Client: What does the starting design look like, and how does it sit?

The target is a DUF6881 domain-containing protein from Nocardia tengchongensis: MWYLQVTRTSAAGNEPLVTFSELFDDGIEFRKIQRFPDGRIGLAGGSIDTELTWLDEEPVPSIEELSNDSNLQAVRISHTEFQTEWLVAGGW

The starting design is a 79-residue minibinder: DLIKKYIQRKIFNNILEQVKKYYDRMARRNKRKGMSKEESLIIIKERLKKILPELQEGYKLSDEDMEEMKKKIEEYMSQ

A model of the two together, with the target as the first chain:
């Protein structure tokens, strides 16, 4: 498993500004947190799914592929960093 | 200790529900690609062999928890 933070340089109000993802080795999502420009938070995974955020069917692209998009900053994060954001967002 | 066991059981159940959702997502993806139900099940079972160790390691699940999870996932896929 690996953990990913993707930040957009600019986002429309209905686009996520920051996405935190818990991923299997192949990039399939297991849990996800999204922060929107207006401060709304979306959660997906486990027993908590909000209306703003859902798990995708397709794998998340690699960091190399994400880094080719000039509108994105992609950084690998630790399990602890992800878990902190999950709990702060009201996940469990 | 009762509170700790309750929290650990909640964590286990959340992971189990997410693995069931993972199966559903992969089944829909495979069907969209034109696979038969039988072909899709074989492929998903092979992938579960890879992801279950990742979950055990990442969430520090016991061997007993993993055996219970495998049984419940097999039951879910058989429906």
């Amino acid at each position: 498993m690996w953990y990913l933070q993707v930040t957009r340089t600019s986002a429309a109000g209905n686009e996520p500004l920051v996405t935190f993802s818990e991923l299997f080795d192949d990039g399939i999502e297991f849990r996800k947190i999204q922060r929107f420009p207006d401060g709304r938070i979306g959660l997906a995974g486990g027993s908590i799914d909000t209306e703003l955020t859902w798990l995708d069917e397709e794998p998340v692209p690699s960091i190399e592929e994400l880094s080719n998009d000039s509108n994105l900053q992609a950084v690998r994060i630790s399990h602890t960093e992800f878990q902190t954001e999950w709990l702060v967002a009201g996940g469990w | 200790d009762l509170i700790k066991k309750y929290i650990q059981r909640k964590i286990f159940n959340n992971i189990l529900e997410q693995v069931k959702k993972y199966y559903d997502r992969m089944a829909r993806r495979n069907k969209r690609k034109g696979m038969s139900k039988e072909e899709s099940l074989i492929i998903i079972k092979e992938r579960l062999k890879k992801i279950l160790p990742e979950l055990q390691e990442g969430y520090k699940l016991s061997d007993e928890d993993m055996e219970e999870m495998k049984k419940k996932i097999e039951e879910y896929m058989s429906q």

Consultant: Binder helix 1 runs from target W92 past G46 to the acidic E57 and E58, while helix 2 lies against target M1, F24 and F30. All structures and changes in binding here are computed, not measured.

Client: The first design has N14->E and E54->Q. N14 hydrogen-bonds to target W92's backbone, and E54 contacts target M1 and D25. How does it compare with the start?

Consultant: It is predicted to bind far better and becomes the running best. E14 hydrogen-bonds to target S47 and W92, and Q54 rests on target F24 and D25. Removing a negative charge beside D25 plausibly helps, though the edits cannot be credited separately.

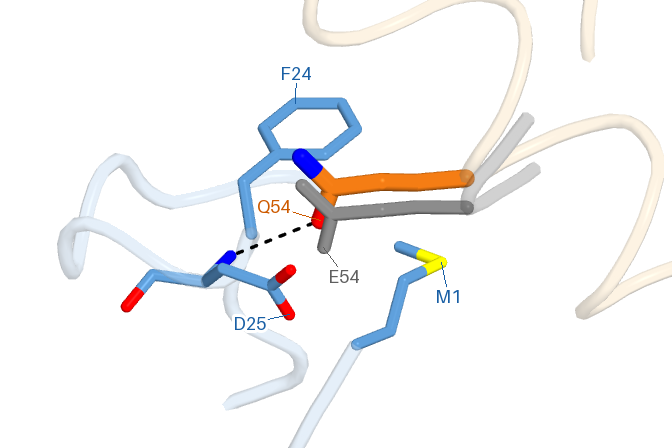
E54->Q near target M1, F24 and D25, with the old side chain gray, the new one orange and target residues blue. Each close-up shows one of several predicted models, with close polar atoms joined by dashes; the description keeps to bonds found in a majority of the models.

Client: How would E17->R with Q54->F change engagement? E17 lies against target G46, and Q54 hydrogen-bonds to target D25's backbone.

Consultant: Modelled engagement weakens. R17 meets target S47, F54 moves to target M1, Y3 and H79, and the pose shifts. That costs E14 two hydrogen bonds, which may explain the decline.

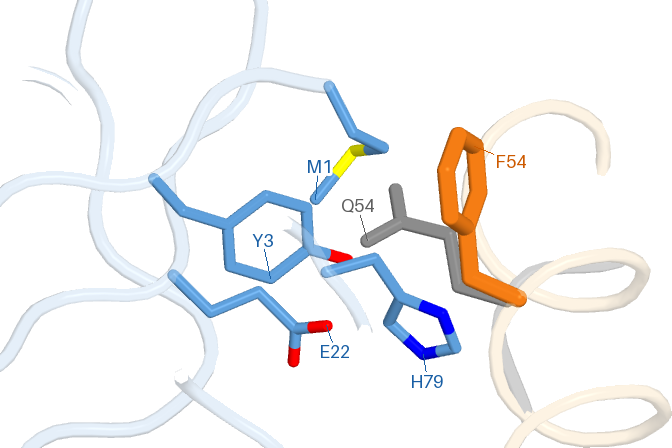
Q54->F with target M1, Y3, E22 and H79, the old binder overlaid on the new pose.

Client: What is the expected effect of E17->L and M69->I? E17 touches target G46, while M69 has no lasting contact.

Consultant: Essentially none, so the running best stays. L17 covers target G46 and S47, and I69 stays off the target. Position 17 apparently need not be acidic.

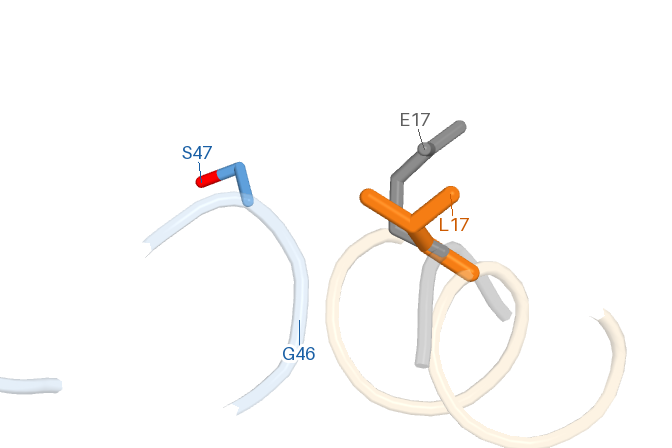
E17->L beside target G46 and S47.

Client: Q18 hydrogen-bonds to the target backbone at F30 and G46, and R47 pairs with target D26. How does Q18->L with R47->F compare?

Consultant: It is predicted to bind comparably and is not kept. L18 nestles among target F30, R31, G45, G46 and W92, while F47 loses contact. Either those polar bonds matter little or the added packing offsets them.

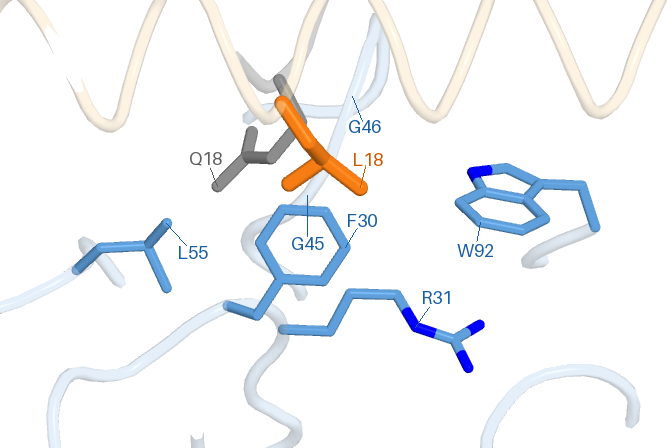
Q18->L among target F30, R31, G45, G46 and W92.

Client: E14 bonds to target S47 and W92, and R47 to target D26. What do E14->D and R47->K do to engagement?

Consultant: They weaken it sharply in the prediction. Both residues keep their charges and bonding partners, so the contacts explain little. Perhaps the shorter aspartate holds on only by pulling the helix out of position.

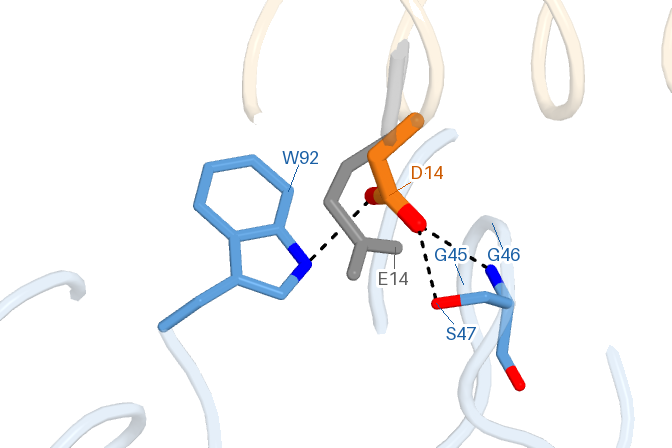
E14->D near target G46, S47 and W92.

Client: What should I expect from R25->Q, R29->L and L55->N? R25 bonds to target E29's backbone, R29 pairs with target E58, and binder L55 sits on target M1, F24 and F30.

Consultant: Greatly diminished binding is expected, and no reliable pose emerges. Removing two positive charges and a hydrophobic contact together may be too much, but there are no dependable contacts to inspect.

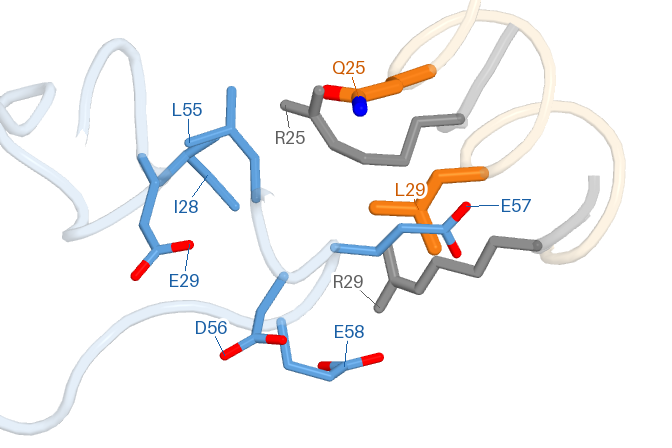
R25->Q and R29->L with target E29, L55, D56, E57 and E58.

Client: How does E17->R, R29->L and L55->K compare? The originals touch target G46, target E58 and the target's M1, F24 and F30 patch, respectively.

Consultant: It is predicted to bind far worse. R17 meets target S47, L29 only grazes target E57, and K55 pairs with target E22 but approaches positive R31. Trading hydrophobic packing for charge probably hurts, as may losing the E58 salt bridge.

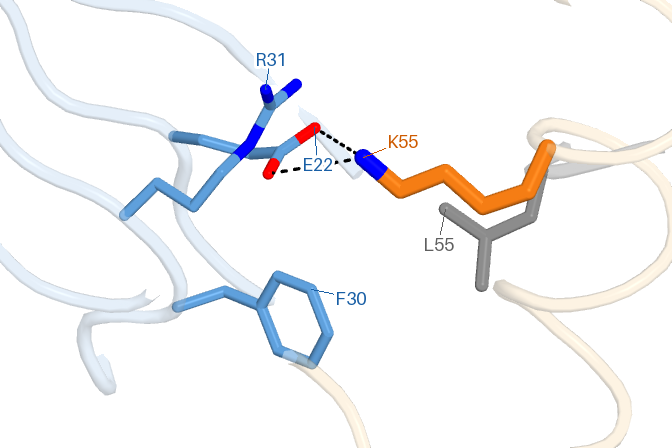
L55->K near target E22, F30 and R31, the old binder overlaid on the new pose.

Client: I51 rests on target F24, and Y59 hydrogen-bonds to target E22 and R31. How would I51->F with Y59->W change engagement?

Consultant: Computed engagement weakens. F51 still meets F24, but W59 only leans on target R31 and W92. Losing the tyrosine hydroxyl, which can both donate and accept hydrogen bonds, is a likely cause, though I51->F may contribute.

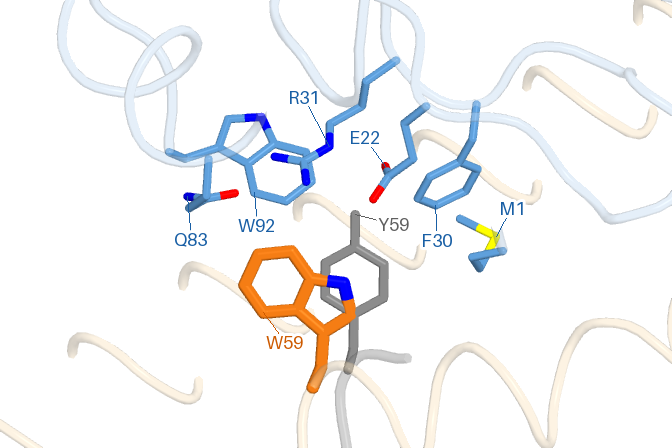
Y59->W near target E22, F30, R31 and W92.

Client: K33 just brushes target E58. What is the expected effect of K33->S?

Consultant: No real effect is expected, and the edit is dropped. S33 makes no stable contact, suggesting that the lysine contributes little.

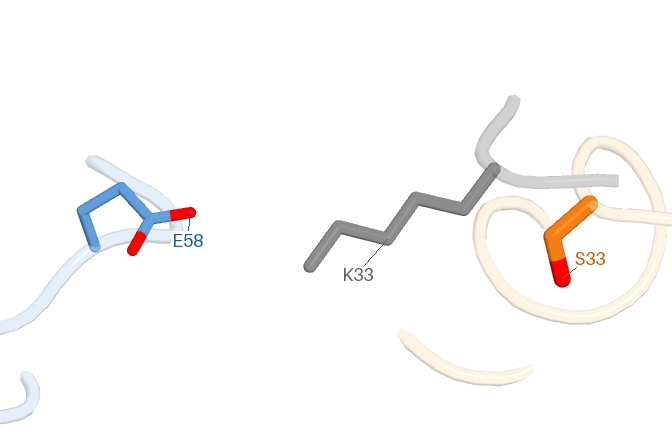
K33->S near target E58.

Client: M26 only grazes target E57. How does M26->V compare with the running best?

Consultant: It is predicted to bind comparably, so M26 stays. V26 is out of contact, and so faint a touch is probably cheap to lose.

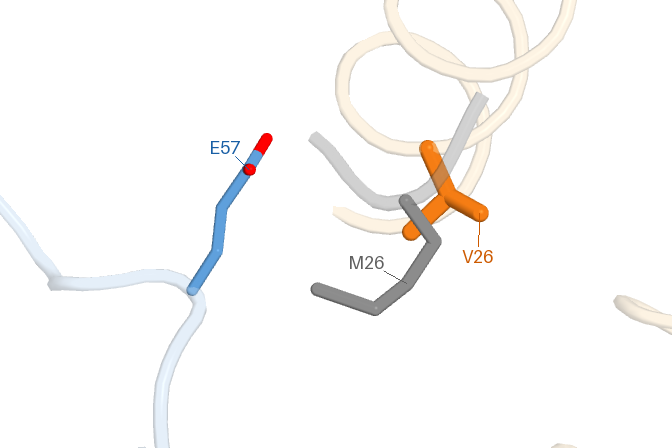
M26->V near target E57.

Client: How would I15->V with S78->N change engagement? I15 skims target F30 and W92, and S78 has no persistent contact.

Consultant: Predicted engagement strengthens, making this the running best. V15 settles against both aromatic rings, while N78 stays off the target. The smaller side chain may fit more snugly, although its effect is not isolated.

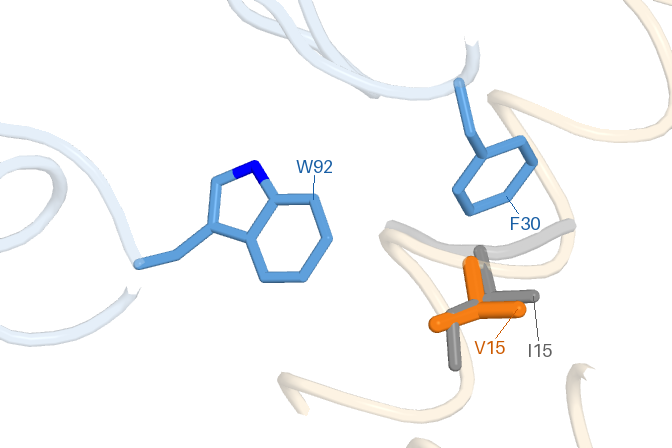
I15->V against target F30 and W92.

Client: What should I expect from E14->S and R47->I? E14 bonds to target S47 and W92, and R47 to target D26.

Consultant: Binding is expected to fall steeply. S14 scarcely reaches target G46 and W92, I47 loses contact, and V15 leaves its aromatic partners. Since an earlier design tolerates losing R47, serine's short reach is the likelier cause.

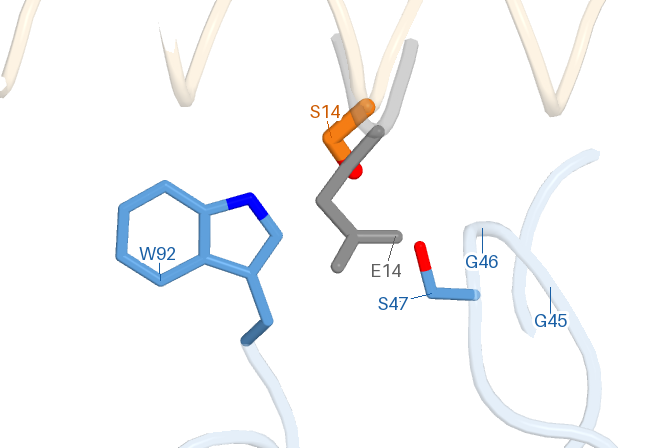
E14->S near target G46, S47 and W92.

Client: K33 now has no stable contact. How does K33->R compare?

Consultant: It is predicted to bind better and becomes the running best. R33 forms a salt bridge with target E58. Arginine's long side chain and broad charged tip seem to secure a pairing that lysine and serine cannot.

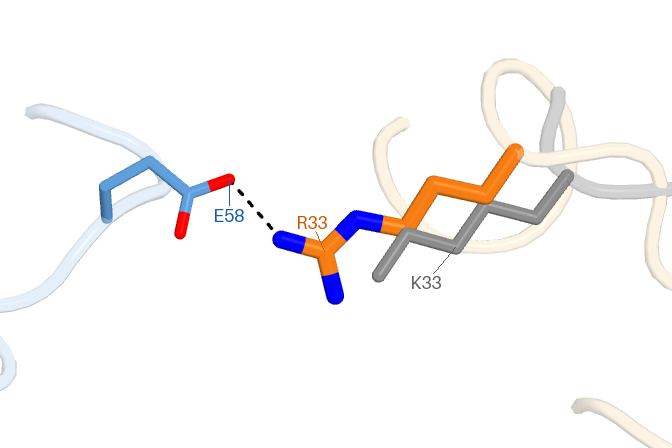
K33->R beside target E58.

Client: R28 lightly touches target E57, and R47 pairs with target D26. How would R28->D with R47->I change engagement?

Consultant: Modelled engagement is much weaker. Neither new residue holds a contact, and R33 loses target E58. An aspartate facing this acidic loop is probably repelled, though I47 may share the cost.

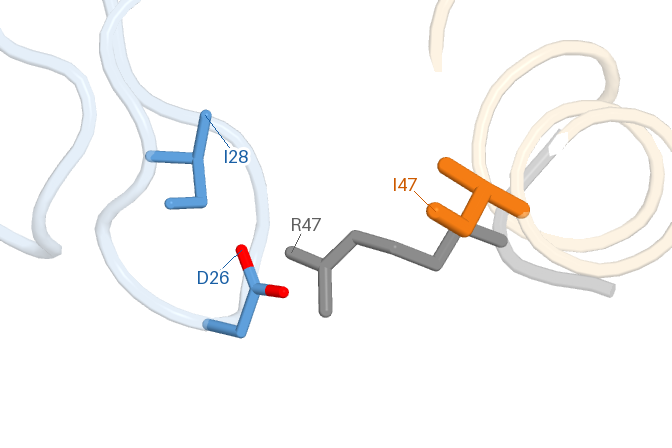
R47->I near target D26 and I28.

Client: What is expected of E14->D, Q18->E and R25->Q? The originals hydrogen-bond to target S47 and W92, target F30 and G46, and target E29, respectively.

Consultant: A large loss of binding is expected. D14 keeps only packing on W92, E18 keeps the G46 bond, and Q25 disengages. Shorter side chains at 14 and 25 could both be responsible.

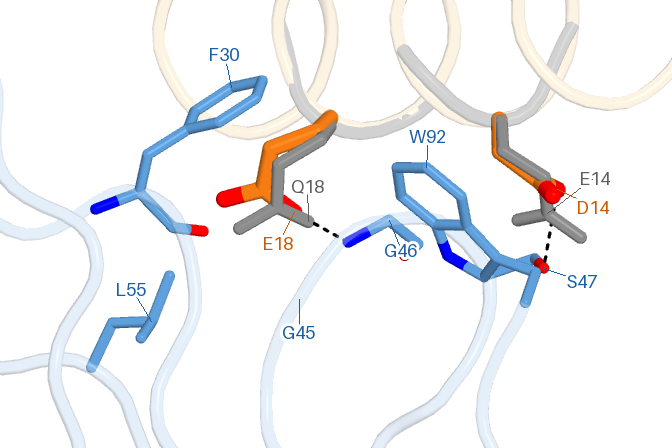
Q18->E and E14->D near target F30, G45, G46, S47 and W92.

Client: How does E14->T alone compare, given E14's bonds to target S47 and W92?

Consultant: It is predicted to bind far worse. T14 merely brushes W92, and neighbouring binder contacts loosen. This isolates position 14 and, alongside the aspartate and serine designs, suggests that glutamate's full length matters.

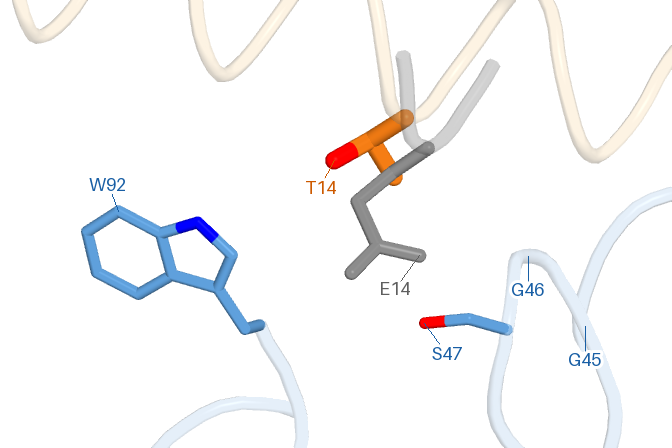
E14->T near target G46, S47 and W92.

Client: How would Q18->G, K21->G and G58->A change engagement? Q18 and K21 both bond to target G46's backbone, and G58 grazes target H79.

Consultant: Predicted engagement strengthens, and all three edits are carried forward. The glycines make little or no contact, but A58 meets target M1, I11 gains target W92, and E17 gains target S47. Less bulk may let helix 1 settle closer, and alanine generally stabilizes helices, but no single edit can take the credit.

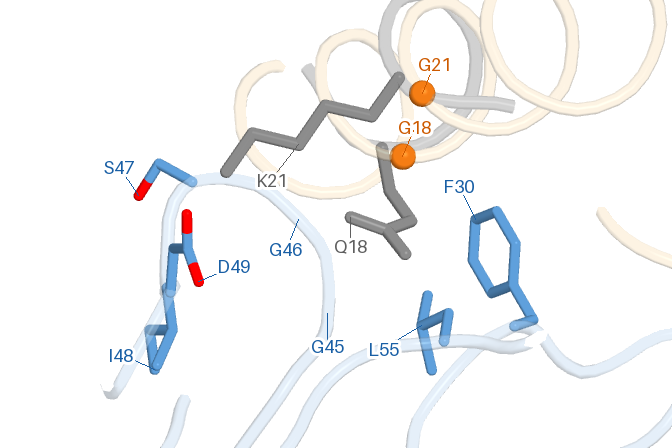
Q18->G and K21->G facing target F30, G45, G46 and S47.

Client: R25 bonds to the target backbone at E29 and D56 and lies on target L55 and E57. What is the expected effect of R25->Y?

Consultant: Binding is expected to diminish. Y25 contacts only target E57, with one backbone hydrogen bond. Like glutamine, tyrosine seems unable to span the two loops as arginine does.

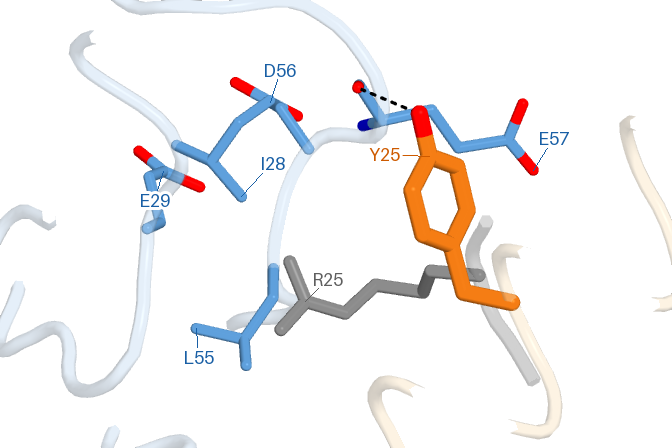
R25->Y near target E29, L55, D56 and E57.

Client: Which design is best overall?

Consultant: The one carrying N14->E, I15->V, Q18->G, K21->G, K33->R, E54->Q, G58->A and S78->N. It has a confidently modelled interface and is predicted to bind far better than the start.

Its sequence is: DLIKKYIQRKIFNEVLEGVKGYYDRMARRNKRRGMSKEESLIIIKERLKKILPQLQEAYKLSDEDMEEMKKKIEEYMNQ

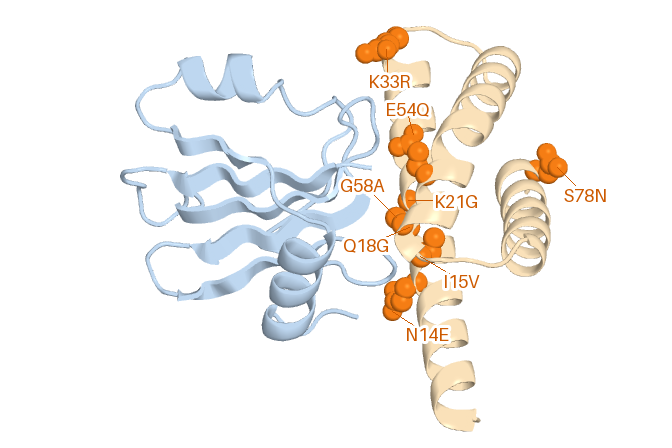
The whole final complex, with the target pale blue, the binder pale orange and side chains that differ from the start as orange spheres.

Client: So what does this target want from a binder?

Consultant: The predictions favor glutamate at binder position 14, reaching target S47 and W92, and arginine at 25, bonding to the target's loop backbones. Arginines at 28, 29, 32 and 33 suit target E57 and E58. Binder Y22, I51 and L55 cover the hydrophobic patch around target F24, while Y59 bonds to target E22 and R31.

On evidence from combined edits, they also favor neutral glutamine at 54 and small residues at 15, 18, 21 and 58. They disfavor shortening 14 or replacing R25 and, less certainly, acid at 28, polar side chains at 55 and bulkier rings at 54 or 59.